# Mutating a minibinder against a putative flagella synthesis protein

The target, a putative flagella synthesis protein from Salinisphaera, or possibly one domain of it: MNDPFAINLQQHHDALGEFMTLLETEQSLFTDAPVAVDALARLTERKAAQAKTLEQLDGQRRAILHERGYSTDRDGASQLAGALEQDALWQALLERIEAARMQNQINGLAIGTRLDHTNRTLSFLQRETGQTLYGPNGRTRAFGSNHSLRNGV

The starting minibinder, 89 residues long: MEEYRERLRKLIEIVQKNLYDLDAYEEFHKETNKLLDEVMEDGNLSEEEKDKLWDELAKEIKKVYKEGKKAVEKFLKILEKKAKKYNRL

Modelled complex:
């Protein structure tokens, strides 16, 4: 099929496959112990680049629909796909869009939970590094523990 | 004396495998406090030995917290950047 609309659908479908791989890699990195922080940072940049590619493909599809007199929403895309006998590809693309949206939501919830936990970890460590107390015999406590000093006050 | 140092080394290894985990740091805190209390109550150590060992161990413990804070701050910046992108979507 040489029609630009069909080519766009195929390119979008393939780009979403790559995006799904990035989302699955992201999810896997959060389940690792220890978390590979540098890998997460590199993955964020790759996801951003792929998201821009997906935005471009979406914009191209909408432009084709507009130029041909279809609405630029799902109904317009379904109508043009039907006219070009590309319904199967269009449905496969819609399924990948939904799968990516769902995986992205799962990852977003995981990031929110990790953010909350990491803030609590930071608060703990700030207390332990920021406390300087005199221990027995006038010594400075290195880790900020108050266990022995609290009992002795 | 070497037994106390070995216990601390093992505790450090455990927490370093879980650099971002609050529960790991809380367990490290609990076990290192217990370790330091045992040093001060050890009847087989002179007061000078207790003082020197306590200072040595406490210095290493403080280093773990300082390094952990730096690692957690770096991770937090990455998470905040990612969370921002999800809120845009």
């Amino acid at each position: 099929m040489n029609d630009p609309f069909a080519i766009n659908l195929q390119q979008h479908h393939d780009a979403l496959g790559e995006f799904m791989t990035l989302l699955e890699t992201e999810q896997s990195l959060f389940t690792d112990a220890p978390v590979a922080v540098d890998a997460l940072a590199r993955l964020t940049e790759r996801k951003a680049a792929q998201a821009k590619t997906l935005e471009q493909l979406d914009g191209q599809r909408r432009a084709i629909l507009h130029e041909r007199g279809y609405s630029t929403d799902r109904d317009g895309a379904s109508q043009l796909a039907g006219a070009l006998e590309q319904d199967a590809l269009w449905q496969a693309l819609l399924e990948r869009i939904e799968a990516a949206r769902m995986q992205n939501q799962i990852n977003g919830l995981a990031i929110g939970t990790r953010l909350d936990h990491t803030n609590r970890t930071l608060s703990f460590l700030q207390r332990e590094t920021g406390q300087t107390l005199y221990g027995p015999n006038g010594r400075t406590r290195a880790f900020g523990s108050n266990h022995s000093l609290r009992n002795g006050v | 004396m070497e037994e106390y140092r070995e216990r601390l080394r093992k505790l450090i290894e455990i927490v370093q495998k879980n650099l971002y985990d609050l529960d790991a740091y809380e367990e490290f805190h609990k076990e290192t406090n217990k370790l330091l209390d045992e040093v001060m109550e050890d009847g087989n150590l002179s007061e000078e030995e207790k003082d020197k060992l306590w200072d040595e161990l406490a210095k290493e413990i403080k280093k773990v917290y300082k390094e952990g804070k730096k690692a957690v701050e770096k991770f937090l910046k990455i998470l905040e950047k990612k969370a921002k992108k999800y809120n845009r979507l």

The site had a largely nonpolar patch around the target's Phe30, Val35, Leu40 and Ile111, a helical stretch from Arg114 to Thr129, and an outlying edge bearing Arg139 and Arg141. The binder met it with its second and third helices and the loop before the second. All structures and binding effects described here were computed, and none was measured. Each mutant was built on and compared with the template, the best design up to that point.

## The second helix, its loop and the binder's far end

Y25M+E26Q reduced predicted binding. The binder's Tyr25 had lain across the target's Thr121, Phe124 and Leu125, and methionine no longer reached Thr121. Gln26 touched the target's Phe124 just as glutamate had. A broad ring may cover this helical face better than a flexible chain, though the two mutations were not separated.

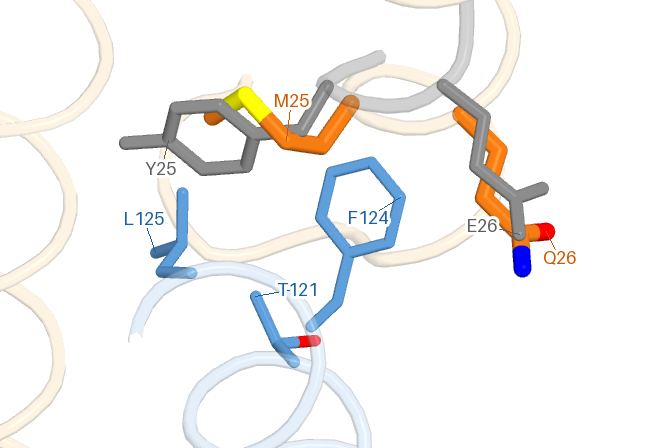
Y25M+E26Q beside the target's Thr121, Phe124 and Leu125, with old side chains in gray, new ones in orange and target residues in blue. Each close-up shows one of several predicted models, with close polar atoms joined by dashes; a bond that most other predictions lack is treated as absent in the text.

N87Y improved predicted binding and became the template. Near the end of the third helix, Asn87 had made no lasting contact, and tyrosine only grazed the target's Gly108. Elsewhere, the binder's Tyr20 gained the target's Pro34 and its Leu89 gained Phe19, while its Lys85 left Thr44. The benefit may therefore have been indirect.

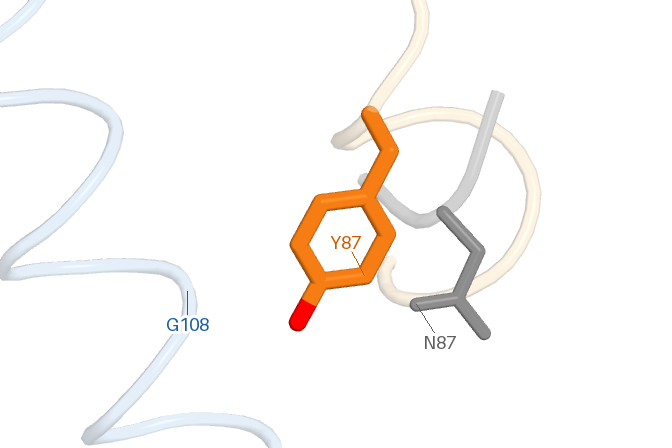
N87Y near the target's Gly108.

With Y20F, the binder was predicted to bind worse. This loop residue kept its packing on the target's Val35 and Val37 and its backbone hydrogen bond to Thr121, but lost Pro34. Only a hydroxyl had been removed, so that group presumably helped to seat the ring, although it had no evident hydrogen-bond partner on the target.

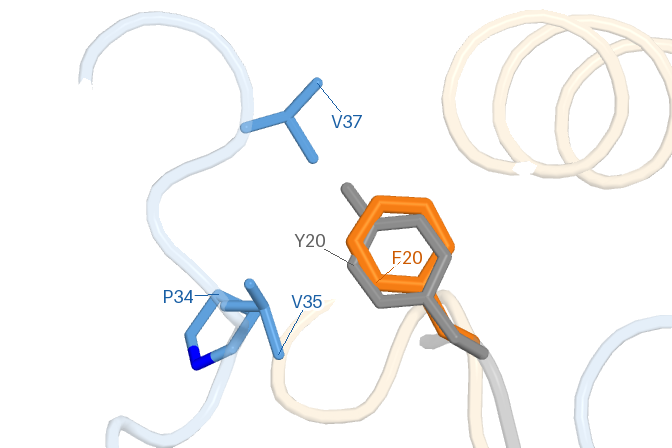
Y20F beside the target's Pro34, Val35 and Val37.

## The third helix and the neighboring loop

Y65F+V72A left predicted binding essentially unchanged. In the third helix, Phe65 retained tyrosine's packing on the target's Leu125 and Glu128 and added Phe143. Ala72 kept Leu122 but fell short of Thr121 and Leu125, which valine had reached. Either both changes were tolerated or they offset each other, and the template stayed.

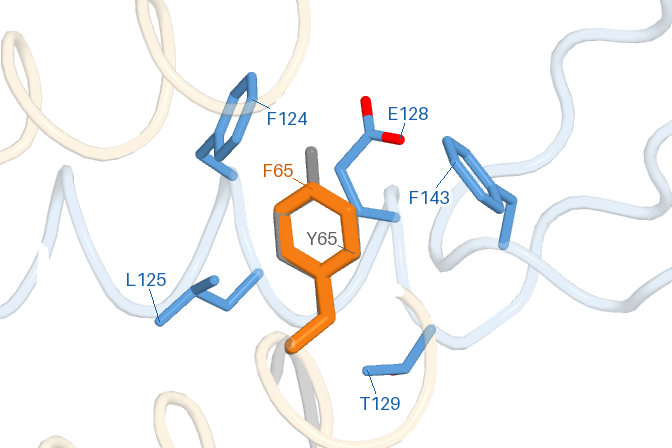
Y65F near the target's Phe124, Leu125, Glu128, Thr129 and Phe143.

L22M+L79A sharply reduced predicted binding. The binder's Leu79 had nestled among the target's Phe30, Arg114, Leu115 and Thr118, whereas alanine touched only Leu115. At the start of the second helix, Met22 lost leucine's contact with the target's Phe124, and the binder as a whole shifted. Removing so much nonpolar bulk at 79 plausibly left a gap.

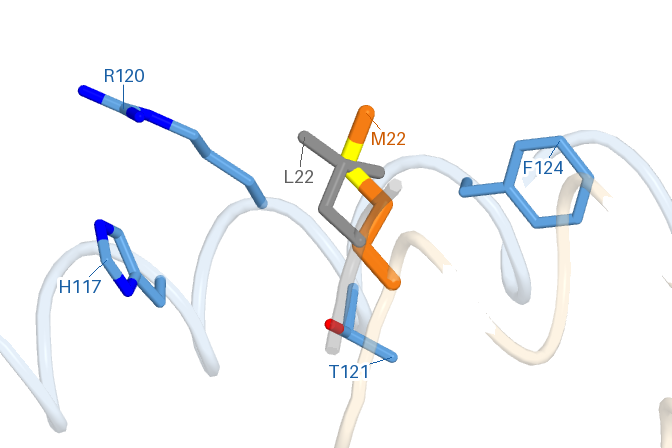
L22M beside the target's His117, Arg120, Thr121 and Phe124.

Predicted binding was also reduced by F75H+Y87E. The binder's Phe75 had packed against the target's Val35, Val37 and Arg114, but the smaller, more polar histidine held only Val35. Glu87 made no persistent contact, and the binder's Tyr20 lost its hold on both target valines. Since the mutant also removed the helpful Tyr87, histidine could not be blamed alone.

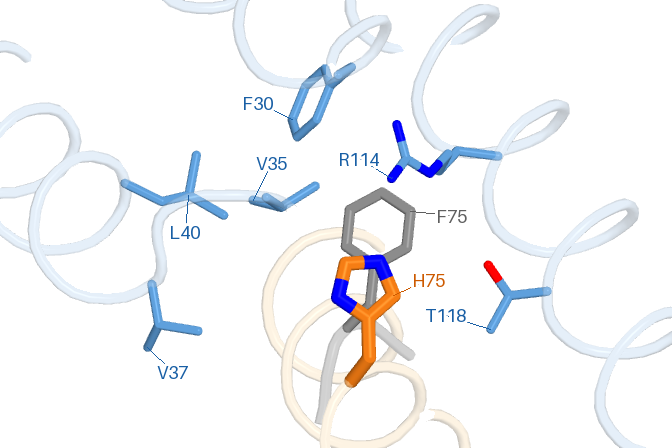
F75H amid the target's Phe30, Val35, Val37, Leu40, Arg114 and Thr118.

Y20D+L79T was predicted to bind far worse. Asp20 traded tyrosine's packing on the target's Pro34, Val35 and Val37 for a salt bridge to Arg114 and hydrogen bonds to His117 and Thr118. Thr79 kept the target's Phe30 and Leu115 but lost Arg114 and Thr118. Polar groups must shed water to pair up, which may be why the new bonds did not repay the lost packing.

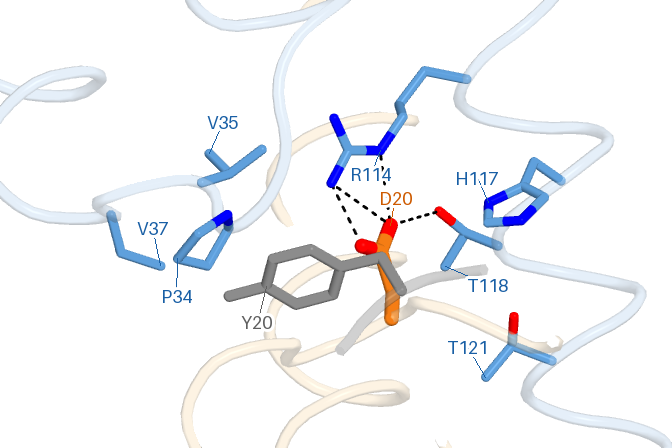
Y20D among the target's Pro34, Val35, Val37, Arg114, His117, Thr118 and Thr121.

For L22I+L79M, predicted binding fell steeply. Ile22 gained the target's His117 and lost Phe124. Met79 stayed on Phe30 but reached toward Ile111, abandoning Arg114, Leu115 and Thr118. Both replacements were nonpolar and close to leucine in size, suggesting that shape mattered as well as hydrophobicity.

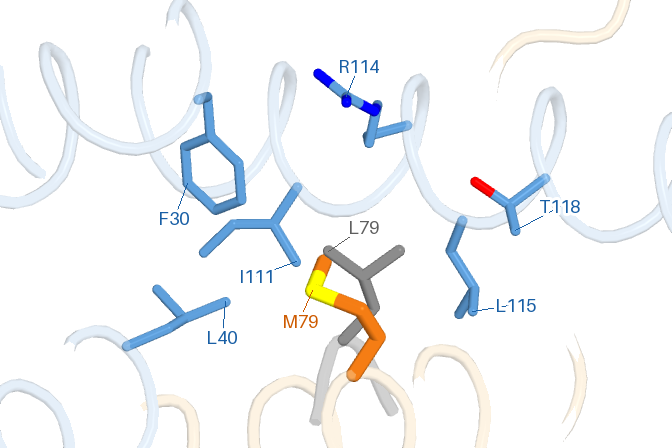
L79M amid the target's Phe30, Leu40, Ile111, Arg114, Leu115 and Thr118.

L79W+K82T lowered predicted binding. Trp79 packed on the target's Phe30, Leu40, Ile111 and Leu115, but missed Arg114 and Thr118. One turn along, the binder's Lys82 had stretched over Leu40, Thr44 and Ile111 and formed a salt bridge with the target's Glu26; threonine kept only the packing and hydrogen bond at Thr44. The large ring may have partly filled the space that lysine vacated.

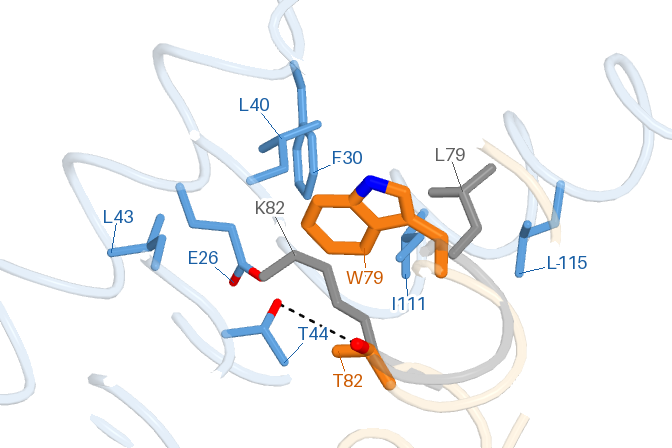
L79W+K82T beside the target's Glu26, Phe30, Leu40, Leu43, Thr44, Ile111 and Leu115.

## Along the target's helix from Thr118 to Thr129

L22N+K62S made no appreciable difference to predicted binding and was not kept. Asn22 lost the target's Arg120 and Phe124 while retaining its packing and backbone hydrogen bond at Thr121. The binder's Lys62 had only brushed Thr129 and Gln131, so serine had little to lose. This tolerance at 22 suggested that position 79 had driven the earlier losses in which both were mutated.

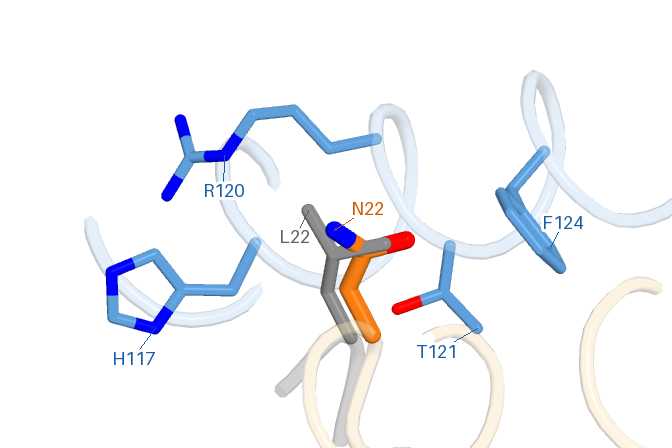
L22N beside the target's His117, Arg120, Thr121 and Phe124.

W54L+V72I was predicted to bind about as well as the template, which stayed in place. The binder's Trp54 had covered the target's Leu133, Tyr134, Gly135 and Arg141, and leucine settled on none of them. Ile72 added Thr118 to valine's contacts. That gain may have compensated, or the outer edge may have contributed little.

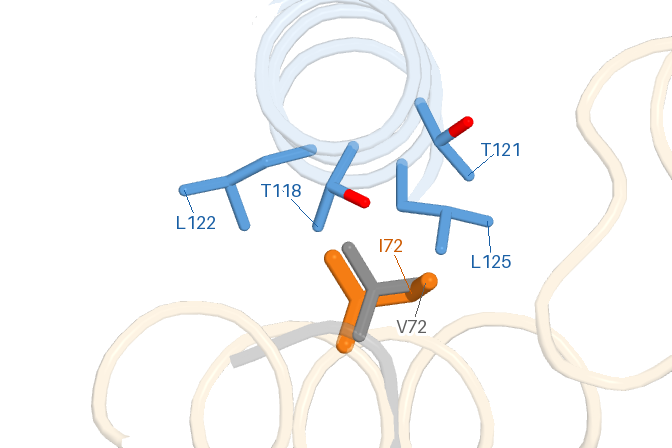
V72I against the target's Thr118, Thr121, Leu122 and Leu125.

Predicted binding held level with K69I+K81Q, so neither mutation was carried forward. Ile69 extended lysine's packing on the target's Gln126 and Thr129 to Leu122 and Leu125, while Gln81 gave up lysine's contact with Thr44. Added nonpolar contact thus brought no net gain in this pairing.

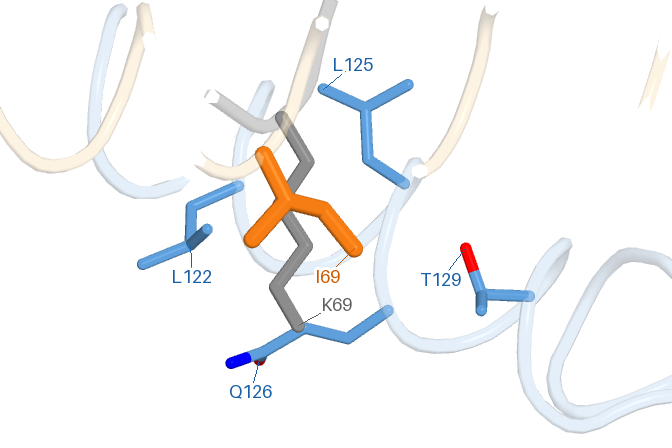
K69I against the target's Leu122, Leu125, Gln126 and Thr129.

## The patch around Phe30 and Thr44, and the outer edge

F75Y+K82Y was predicted to bind better and became the template. Tyr75 left the target's Val37, packed on Pro34, Val35 and Thr118, and hydrogen-bonded to Arg114 and the Val35 backbone. Tyr82 kept lysine's packing on Leu40, Thr44 and Ile111, added Phe30, and replaced the salt bridge to the target's Glu26 with a hydrogen bond. Tyrosine probably suited both spots because its ring covers nonpolar surface while its hydroxyl reaches polar neighbors, but the individual contributions were not resolved.

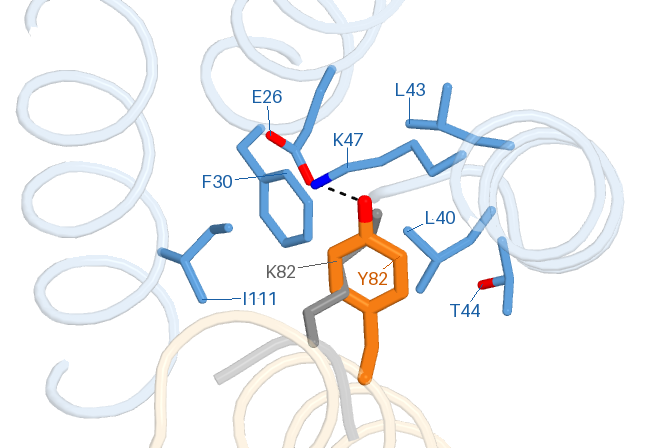
K82Y among the target's Glu26, Phe30, Leu40, Leu43, Thr44, Lys47 and Ile111.

E26D+D51A left predicted binding much as it was and was set aside. The binder's shorter Asp26 only skimmed the target's Phe124, where glutamate had packed. In the third helix, Ala51 lost aspartate's salt bridge to the target's Arg139 and lay lightly against Pro136 and Asn137. Ion pairs at an edge compete with water, so this one may have been worth little.

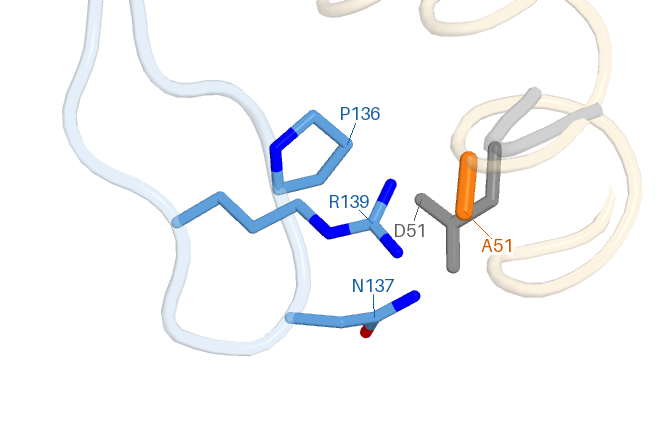
D51A near the target's Pro136, Asn137 and Arg139.

K62Q had no clear effect on predicted binding, and lysine was retained. In this template, the binder's Lys62 hydrogen-bonded to the backbone of the target's Glu128 and Gln131 and packed on Leu133 and Phe143. Glutamine merely grazed Thr132. As with serine earlier, the result suggested that these contacts were dispensable.

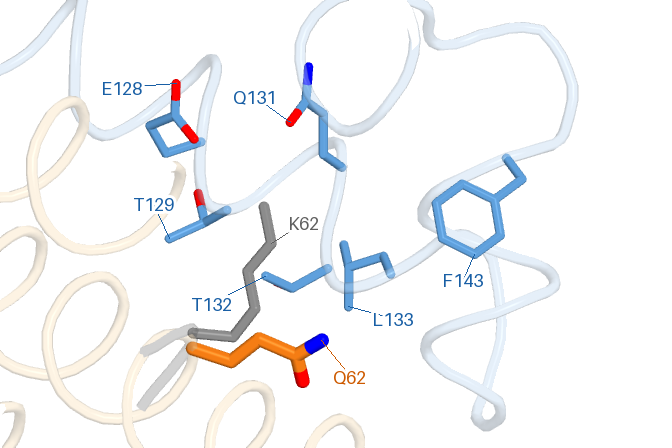
K62Q near the target's Glu128, Thr129, Gln131, Thr132, Leu133 and Phe143.

Y86F+L89I improved predicted binding and became the template. Phe86 gave up tyrosine's hydrogen bond to the backbone of the target's Thr44, but still packed on Thr44 and Lys47 and added Ala48. At the binder's tip, Ile89 kept the target's Leu115 and lost Ile111. A plain ring may have sat more snugly here, though the contacts did not clearly explain the gain or assign it to either mutation.

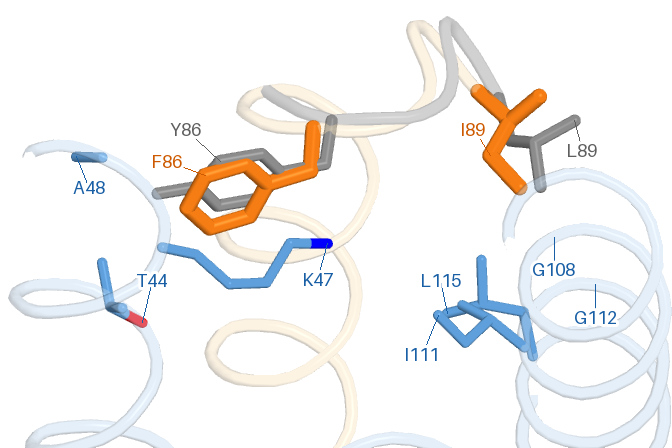
Y86F+L89I beside the target's Thr44, Lys47, Ala48, Gly108, Ile111, Gly112 and Leu115.

## What the target asked of a binder

The best design carried F75Y+K82Y+Y86F+N87Y+L89I and was predicted to bind far better than the start: MEEYRERLRKLIEIVQKNLYDLDAYEEFHKETNKLLDEVMEDGNLSEEEKDKLWDELAKEIKKVYKEGKKAVEKYLKILEKYAKKFYRI

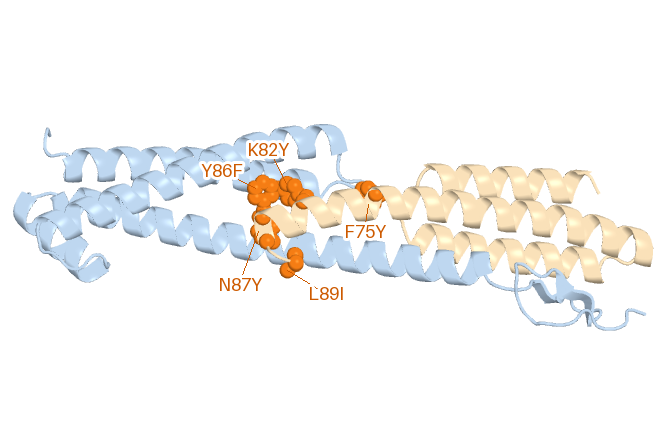
The final complex, with the target in pale blue, the binder in pale orange and side chains that differ from the start as orange spheres.

The predictions favored a closely fitted, aromatic-rich end to the binder's third helix. Tyrosines at 75, 82 and 87 combined packing with hydrogen bonds; in the final model, Tyr87 bonded to the target's Glu26, Lys47 and Asn104. Nonpolar Phe86 and Ile89 flanked them. Leucine was preferred at 79, against the target's Phe30: every mutant replacing it was predicted to bind worse, although each carried a second mutation. Tyrosine was also favored at 20 and, less certainly, at 25.

Binder positions 22, 51, 54, 62, 65, 69, 72 and 81 tolerated some substitution, mostly in pairs, without a predicted gain. The changes to avoid were reshaping Leu79, removing Tyr20's hydroxyl, and exchanging large side chains at 20, 75 or 82 for small polar ones, even where new polar bonds formed.